Side-chain changes in a minibinder against a Bacillota metal-binding protein

Target, a metal-binding protein from Bacillota (possibly a single domain of it): MNYNDKLSKIKGFIYSKGVHLVKDIYPTEIIIDEKVRKYCKQNKCGEYGNNFMCPPFVGSIEDFREELKKYKHGLIVMIKDRIVNGNDENRYYNSAKKLHNILLEVENECKKNYFNNVKVLIGGNCRICNPCVAALGEEKCKYPKKARPSLEAMGIDVVNTCKQIGIVVEFKTDEVMWIGLVLL

Starting design, a 71-residue minibinder: MEVNTLEQAKEAIERLFELEAYYEEHGELTEEQIDEAYSLFLQLFSKFDDNDELMEKIQQVYSVAKVVFNR

Predicted structure:
């Protein structure tokens, strides 16, 4: 099976999970910026030092830049959902959790059938535990095989990276958009 | 069918919608329908993947994609 056939089959697999868009991206098009890590350090979301998939627990951006050299191709995976009325904060993140699970399935499918090196990054912070047990003072993630860092946790400027490939990341009052990344 | 022009790509999407409706009614696709859908998806992905409007319509036929690509 040639490389393009593998990509087409993986795109079909991803779309079969109900995602809204899959776009090709070359690793050299991924924008990594220290400003993203500086914003994480301000801890406005509350996850810095409180989530094993967020800084400072994840590696440096320089380590990630070196890691990117191992991959020949990337896929941006986008899911959208309508925001419904309600006070249940978990309802606002249901699509992010869905994307996390889809990306784990994609990672497994790619490793099993198509590619030796596969990495996935999720949209939004890891929410397998809520809160993450790091915030409770535990020393180890409870789900190390399933937890994944987000694009932002790795220092990726999601808005400008998506802009390079024609995706406009907008924050709408009635719609949420989650961006994942598959590196192959 | 061949998918080489934008008009043909739109026709391919419409055909995939018909197959999705067939799946909704019958709970399955025939072997010929699976082969047809596979060819249409691969041509769309290889030739029209930079047309976001067309690619976003693929999510509306995810049941057909599931039958075709989860084998």
């Amino acid at each position: 099976m040639n490389y393009n056939d593998k990509l087409s089959k993986i795109k079909g697999f991803i779309y079969s999970k109900g995602v809204h868009l899959v776009k090709d991206i070359y690793p050299t098009e991924i924008i990594i910026d220290e400003k993203v890590r500086k914003y994480c350090k301000q801890n406005k979301c509350g996850e810095y030092g409180n989530n094993f998939m967020c800084p400072p627990f994840v590696g440096s951006i320089e380590d990630f830049r070196e890691e990117l050299k191992k991959y020949k191709h990337g896929l941006i995976v986008m899911i959208k959902d309508r925001i419904v009325n309600g006070n249940d904060e978990n309802r606002y993140y249901n699509s992010a959790k869905k994307l996390h699970n889809i990306l784990l399935e994609v990672e497994n499918e790619c490793k099993k059938n198509y590619f030796n090196n596969v990495k996935v990054l999720i949209g939004g912070n890891c929410r397998i535990c809520n809160p993450c047990v790091a915030a409770l003072g535990e020393e180890k993630c409870k789900y190390p095989k399933k937890a994944r860092p987000s694009l932002e946790a790795m220092g990726i400027d999601v808005v400008n990276t998506c802009k390079q490939i024609g995706i406009v990341v907008e924050f709408k009052t009635d719609e949420v958009m989650w961006i994942g990344l598959v590196l192959l | 069918m061949e998918v080489n022009t934008l008009e043909q790509a739109k026709e391919a999407i419409e055909r995939l919608f018909e197959l999705e409706a067939y799946y909704e009614e019958h709970g399955e696709l025939t072997e010929e329908q699976i082969d047809e859908a596979y060819s249409l998806f691969l041509q769309l992905f290889s030739k029209f993947d930079d047309n976001d409007e067309l690619m976003e319509k693929i999510q509306q036929v995810y049941s057909v994609a599931k039958v075709v690509f989860n084998r």

The site comprised a target helix bearing S8, K9, K11, G12, F13, Y15, S16 and K17, together with the following loop and strand as far as D24. All complexes of target and binder were modeled, and the binding outcomes drawn from them were predictions, not measurements.

In the starting design, binder helix 2 placed Y38 against target K9, L42 against S8, and F45 across K11, G12 and Y15. Binder D49, in the next loop, paired with target K11. From helix 3, D52, E56 and I58 met target K23, L21 and Y15, respectively, while Q59 met V19 and H20. Binder Y62, A65 and F69 of helix 4, followed by N70, covered the target from K9 to G18. Each variant was made from the running best, initially this design, and compared with it. All changes were to the binder.

Variant 1. The pair F45E and E56D was predicted to impair binding. Binder F45 had covered target K11, G12 and Y15, and E56 had rested on target L21, but the variant could not be placed reliably on the target. Glycine leaves a shallow hollow on a helix, here bordered by an aromatic ring and the aliphatic stem of a lysine. A carboxylate is probably costly to bury there, although the shortening at position 56 may also have mattered.

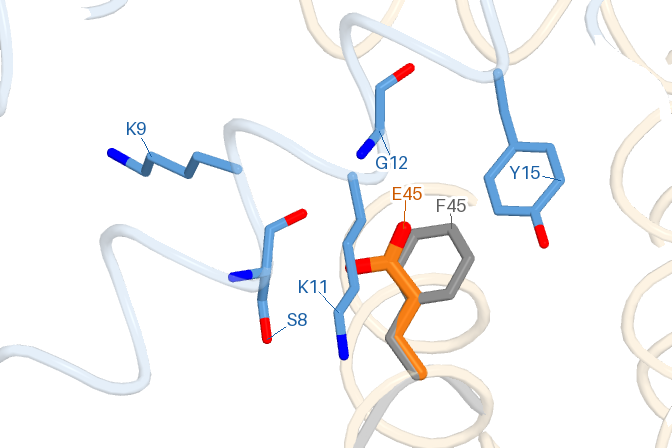
F45E, laid onto the earlier design's pose, with the old side chain in gray, the new one in orange, and target S8, K9, K11, G12 and Y15 in blue. Throughout, dashed lines are the polar contacts of just the one model drawn; a bond that most other predictions lack is treated as absent in the text.

Variant 2. With F45M and E56Q, the binder was predicted to bind more weakly. No dependable binding geometry emerged, so the fate of the contacts around target Y15 and L21 was unknown. Methionine kept position 45 nonpolar but replaced a rigid ring with a flexible, unbranched chain, while glutamine removed the charge at position 56 with little difference in size. Either change could have been responsible.

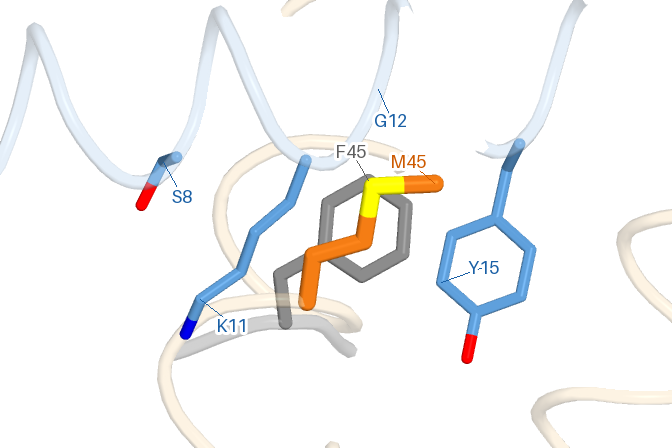
F45M beside target S8, K11, G12 and Y15.

Variant 3. F69Y, in helix 4, was computed to be unfavorable. The phenylalanine had lain against target K9 and G12, whereas the variant had no well-defined position on the target. Because tyrosine differs only by a hydroxyl, the result suggested that this patch poorly accommodated extra length or polarity at the tip of the ring.

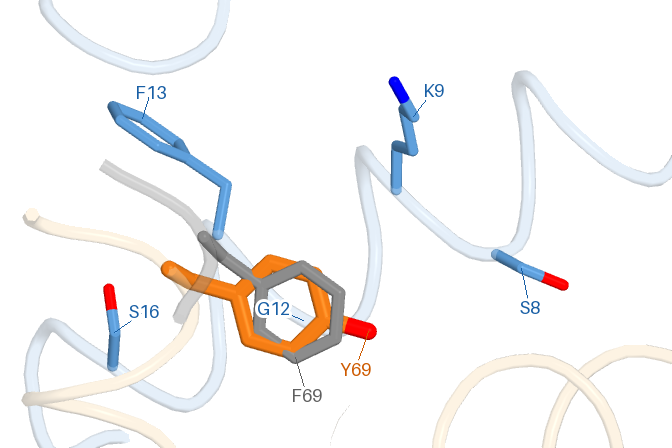
F69Y with target S8, K9, G12, F13 and S16.

Variant 4. Together, D49W and Y62E were expected to reduce affinity. Binder D49 had formed a salt bridge with target K11 while lying near the like-charged D24, and Y62 had covered target S16 and G18. The new complex was too uncertain for contacts to be assigned. A bulky indole may have fitted poorly among charged side chains, or glutamate may have been a poor substitute for a ring at the end of the target helix.

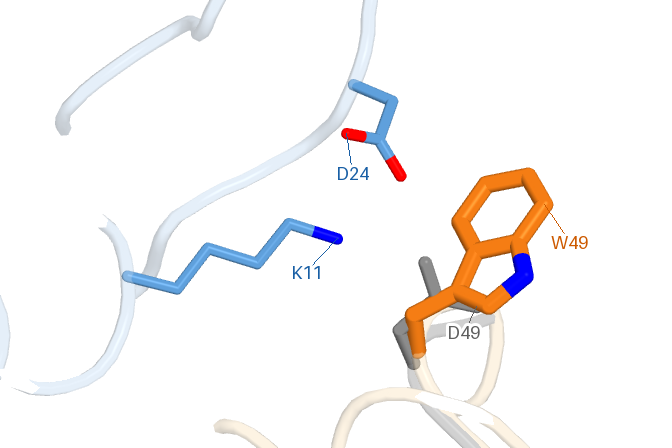
D49W, laid onto the earlier design's pose, near target K11 and D24.

Variant 5. A65S combined with F69Y was predicted to impair binding. Binder A65 had touched target S16, and F69 had touched K9 and G12, but the variant settled into no trustworthy arrangement. Both changes added hydroxyls to a nonpolar face of helix 4, where shedding their water may have been costly. Since F69Y had been unfavorable alone, the effect of A65S remained unresolved.

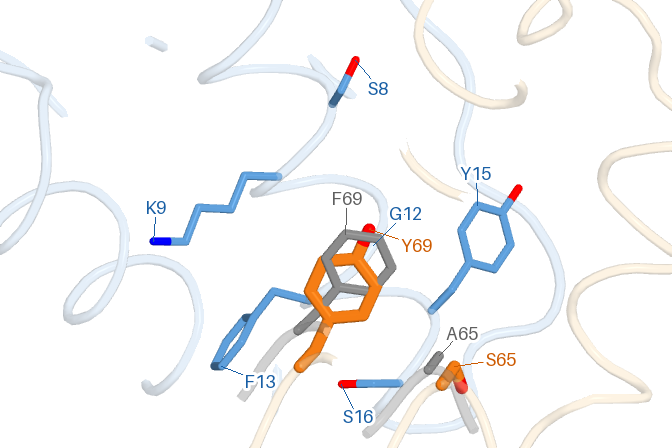
A65S and F69Y facing target S8, K9, G12, F13, Y15 and S16.

Variant 6. With D49T and A65L, the binder was predicted to bind more tightly, and it became the running best. In the loop, T49 replaced the salt bridge to target K11 with a hydrogen bond and removed a negative charge from beside target D24. In helix 4, L65 kept the contact with target S16 and extended to Y15. Elsewhere, binder Y62 gained a hydrogen bond to the target S16 backbone, while D52 and I58 ceased to pack against target K23 and Y15, respectively. Relief of charge repulsion and fuller nonpolar coverage of Y15 were both plausible explanations, and the variant did not separate them.

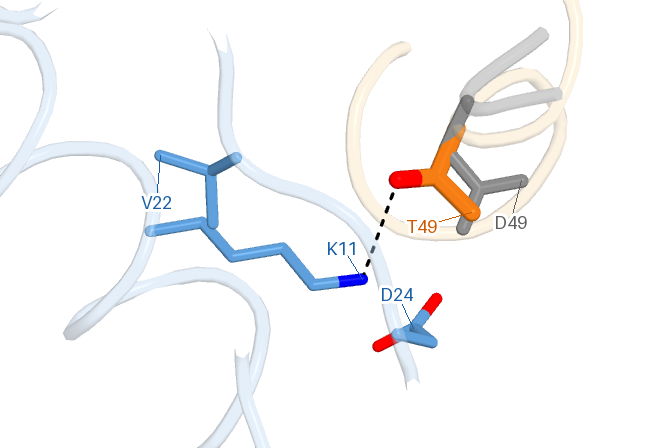
D49T with target K11, V22 and D24.

Variant 7. F69Y, made on the new running best, was expected to reduce affinity. Where F69 had contacted only target G12, Y69 reached K9, G12, F13 and S16, and binder T49 gained packing against target K11. The broader contact did not account for the outcome. No hydrogen bond appeared for the new hydroxyl, so one possibility was that it lost water without finding a replacement partner.

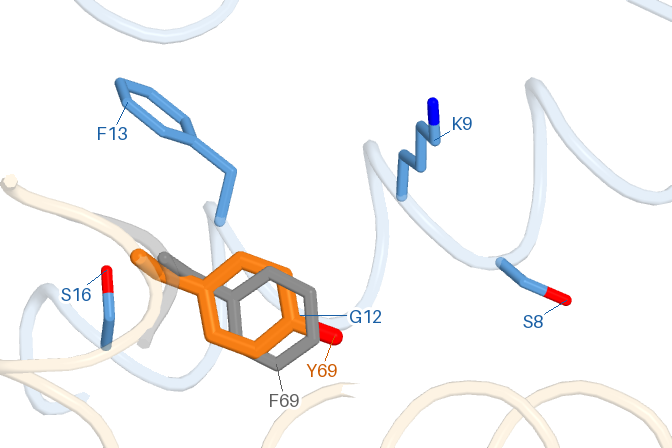
F69Y alongside target S8, K9, G12, F13 and S16.

Variant 8. The pair T49H and M55G was computed to be strongly unfavorable. Binder T49 had hydrogen-bonded to target K11, and M55 in helix 3 had only grazed target Y15. The variant gave no reliable complex. Histidine may have been too large to reproduce the threonine's interaction, and glycine tends to destabilize helices, so M55G could have done harm beyond the loss of a marginal contact.

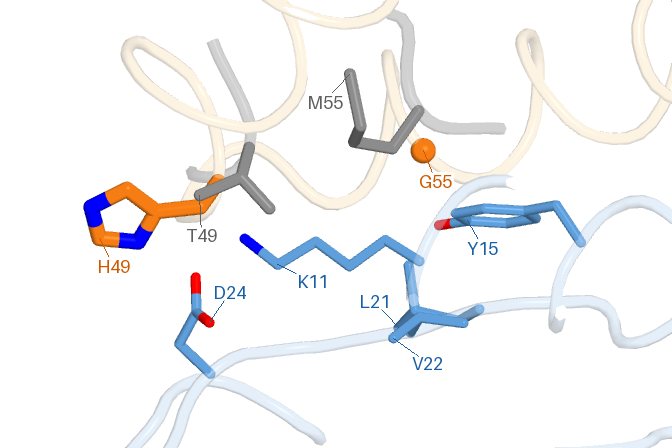
T49H and M55G with target K11, Y15, L21, V22 and D24.

Variant 9. K66Y, in helix 4, was predicted to improve binding and was carried forward with D49T and A65L. Lysine and tyrosine alike made only glancing contact with target S16. Meanwhile, binder Y62 lost its hydrogen bond to the target S16 backbone and its packing against S16 and G18. These contacts did not explain the gain. Removing a positive charge near a lysine-rich target helix may have helped, but this was not tested separately from adding the ring.

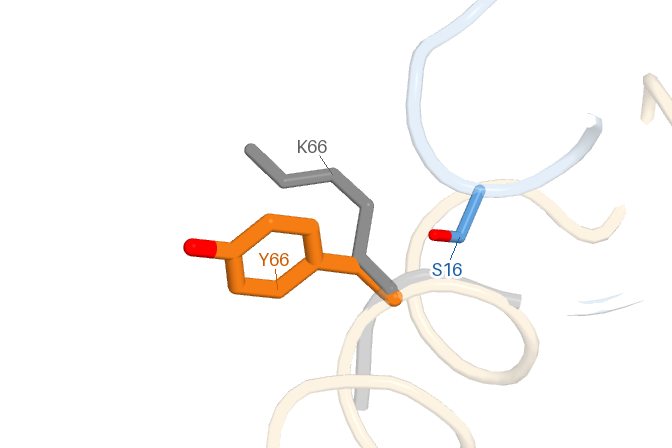
K66Y next to target S16.

Variant 10. F69Y, now in the presence of Y66, was predicted to impair binding severely. Binder F69 had lain on target G12 and F13. Y69 retained both and added S16, while binder T49 again picked up packing against target K11. As in variant 7, touching more of the target apparently failed to repay the cost of bringing a hydroxyl into this patch.

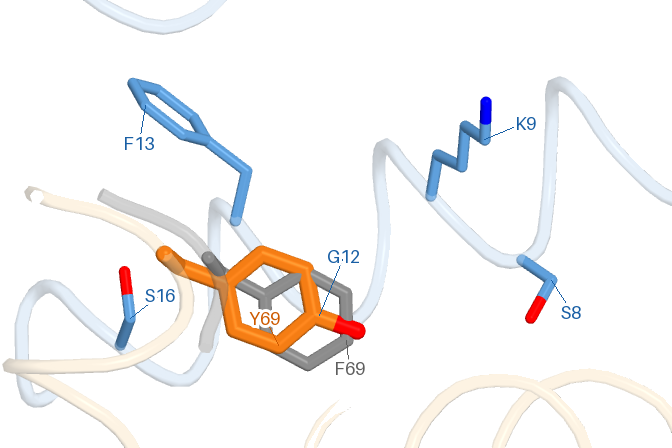
F69Y opposite target S8, K9, G12, F13 and S16.

Variant 11. I58M, in helix 3, was computed to be unfavorable. I58 had no persistent target contact in the running best, whereas M58 reached target Y15. At the same time, a backbone hydrogen bond between binder F45 and target K11 disappeared. Since F45 and L65 already bordered Y15, the longer side chain may have gained its contact by disturbing the neighboring fit.

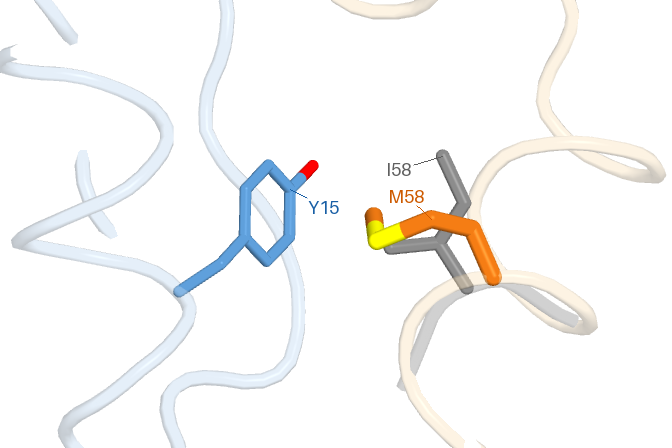
I58M beside target Y15.

Variant 12. Together, S46T and F69Y were expected to reduce affinity greatly. In helix 2, S46 had made a backbone hydrogen bond with target S8, and T46 still hydrogen-bonded to that residue. Y69 added target K9 to the G12 and F13 contacts of F69. However, binder L42 lost its packing against target S8 and K9, and the backbone hydrogen bond between binder F45 and target K11 was also lost. The β-branched threonine may have shifted helix 2, but F69Y alone had already carried a large penalty in this background.

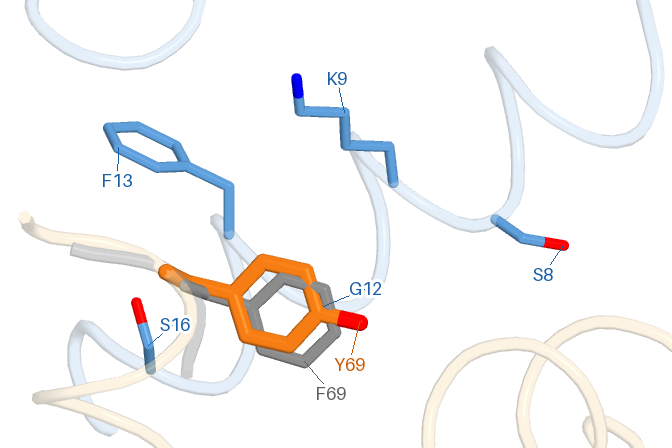
F69Y shown with target S8, K9, G12, F13 and S16.

Variant 13. With E56M and F69Y, the binder was predicted to bind much more weakly. Neither glutamate nor methionine at position 56 engaged the target consistently. Y69 spread from target G12 and F13 to include K9 and S16. The outcome resembled that of variant 10, so the tyrosine could have accounted for it, and E56M evidently provided no rescue.

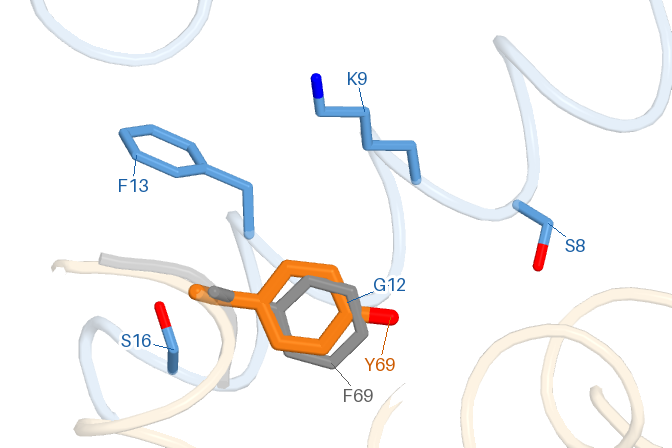
F69Y near target S8, K9, G12, F13 and S16.

Variant 14. F45Y combined with D52F was computed to be highly unfavorable. Binder F45 had spanned target S8, K11, G12 and Y15, with a backbone hydrogen bond to K11, and D52 had formed a salt bridge with target K23. The variant's placement was too doubtful to interpret. Phenylalanine at position 52 could not preserve the charge pair, and tyrosine at position 45 added bulk and polarity to a closely fitted spot, so both changes were plausible liabilities.

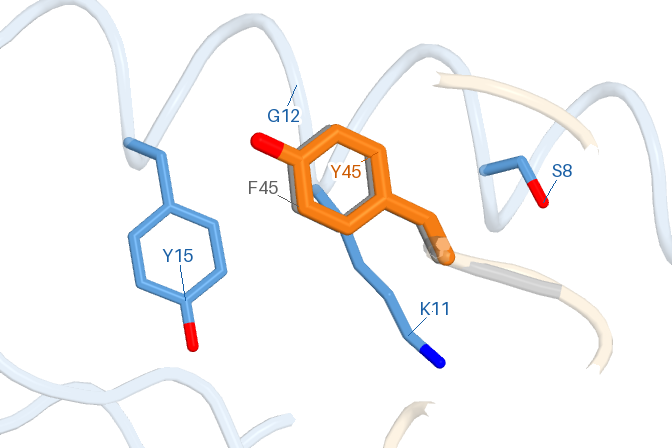
F45Y with target S8, K11, G12 and Y15.

Variant 15. The pair L42Y and L65M was predicted to impair binding markedly. Binder L42 had rested against target S8 and K9, and L65 against Y15 and S16, but no credible binding mode was found for the variant. Tyrosine may have been too large for the space beside the target helix, and flexible methionine may have filled position 65 less well than branched leucine. Their contributions could not be distinguished.

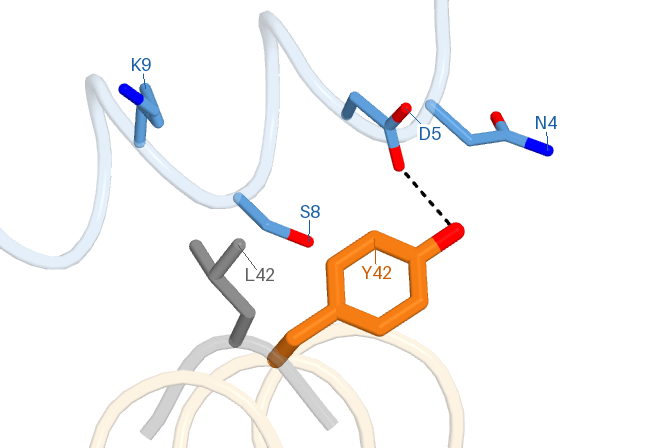
L42Y beside target N4, D5, S8 and K9.

Variant 16. Together, F45L and Q59T were expected to enhance affinity, and both were retained. Binder L45 kept the packing against target S8, K11 and Y15 but gave up the G12 contact and the backbone hydrogen bond to K11. In helix 3, T59 stayed on target Y15 while losing the glutamine's packing against H20 and its hydrogen bond to the H20 backbone. Binder Y38 gained contact with target K9, and S46 lost its backbone hydrogen bond to target S8. A gain accompanied by so many lost contacts had no direct explanation, although the smaller side chains may have let the helices seat more comfortably. Neither change could be credited alone.

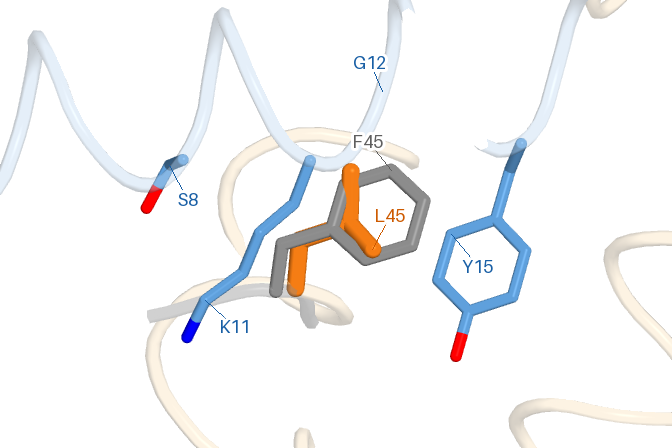
F45L with target S8, K11, G12 and Y15.

Variant 16 was the best design overall. It carried F45L, D49T, Q59T, A65L and K66Y, and was predicted to bind far more tightly than the starting design.

Final design: MEVNTLEQAKEAIERLFELEAYYEEHGELTEEQIDEAYSLFLQLLSKFTDNDELMEKITQVYSVLYVVFNR

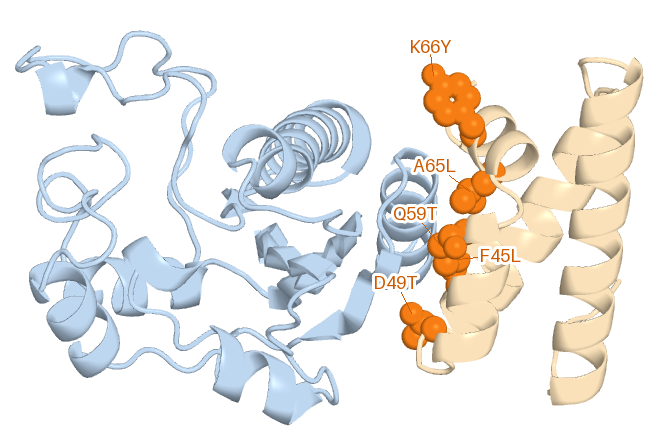
The whole final complex, with the target in pale blue, the binder in pale orange, and the side chains that differ from the start as orange spheres.

The final interface was modeled with confidence, and the predictions favored a largely nonpolar binder face along the target helix. Binder L42 covered target S8 and K9, F69 lay over G12 and F13, and L45, M55, T59 and L65 surrounded Y15. Leucine was the retained choice at positions 42, 45 and 65, with a compact threonine at 59, although these preferences all came from paired changes.

Around this face, the favored design offered polar partners to the target's lysines. Binder Y38 hydrogen-bonded to target K9, T49 to K11, and N70 to S16 and K17, while D52 formed a salt bridge with K23. A small, neutral side chain appeared to suit position 49, near target D24, although binder D50 still left a like charge close to that residue. At the margin, tyrosine was favored over lysine at position 66 despite making little contact.

The clearest change to avoid was F69Y, which was computed to be unfavorable in every background, even when it enlarged the contact. With less certainty, because each came with a second change, the predictions also disfavored glutamate, methionine or tyrosine at 45, rings at 42, 49 or 52, serine or methionine at 65, glutamate at 62, and glycine within helix 3. Reaching target Y15 with a methionine from position 58 was likewise disfavored. Overall, the predictions favored closely fitting nonpolar side chains edged by suitable polar partners, and additional contacts alone were a poor guide to improvement.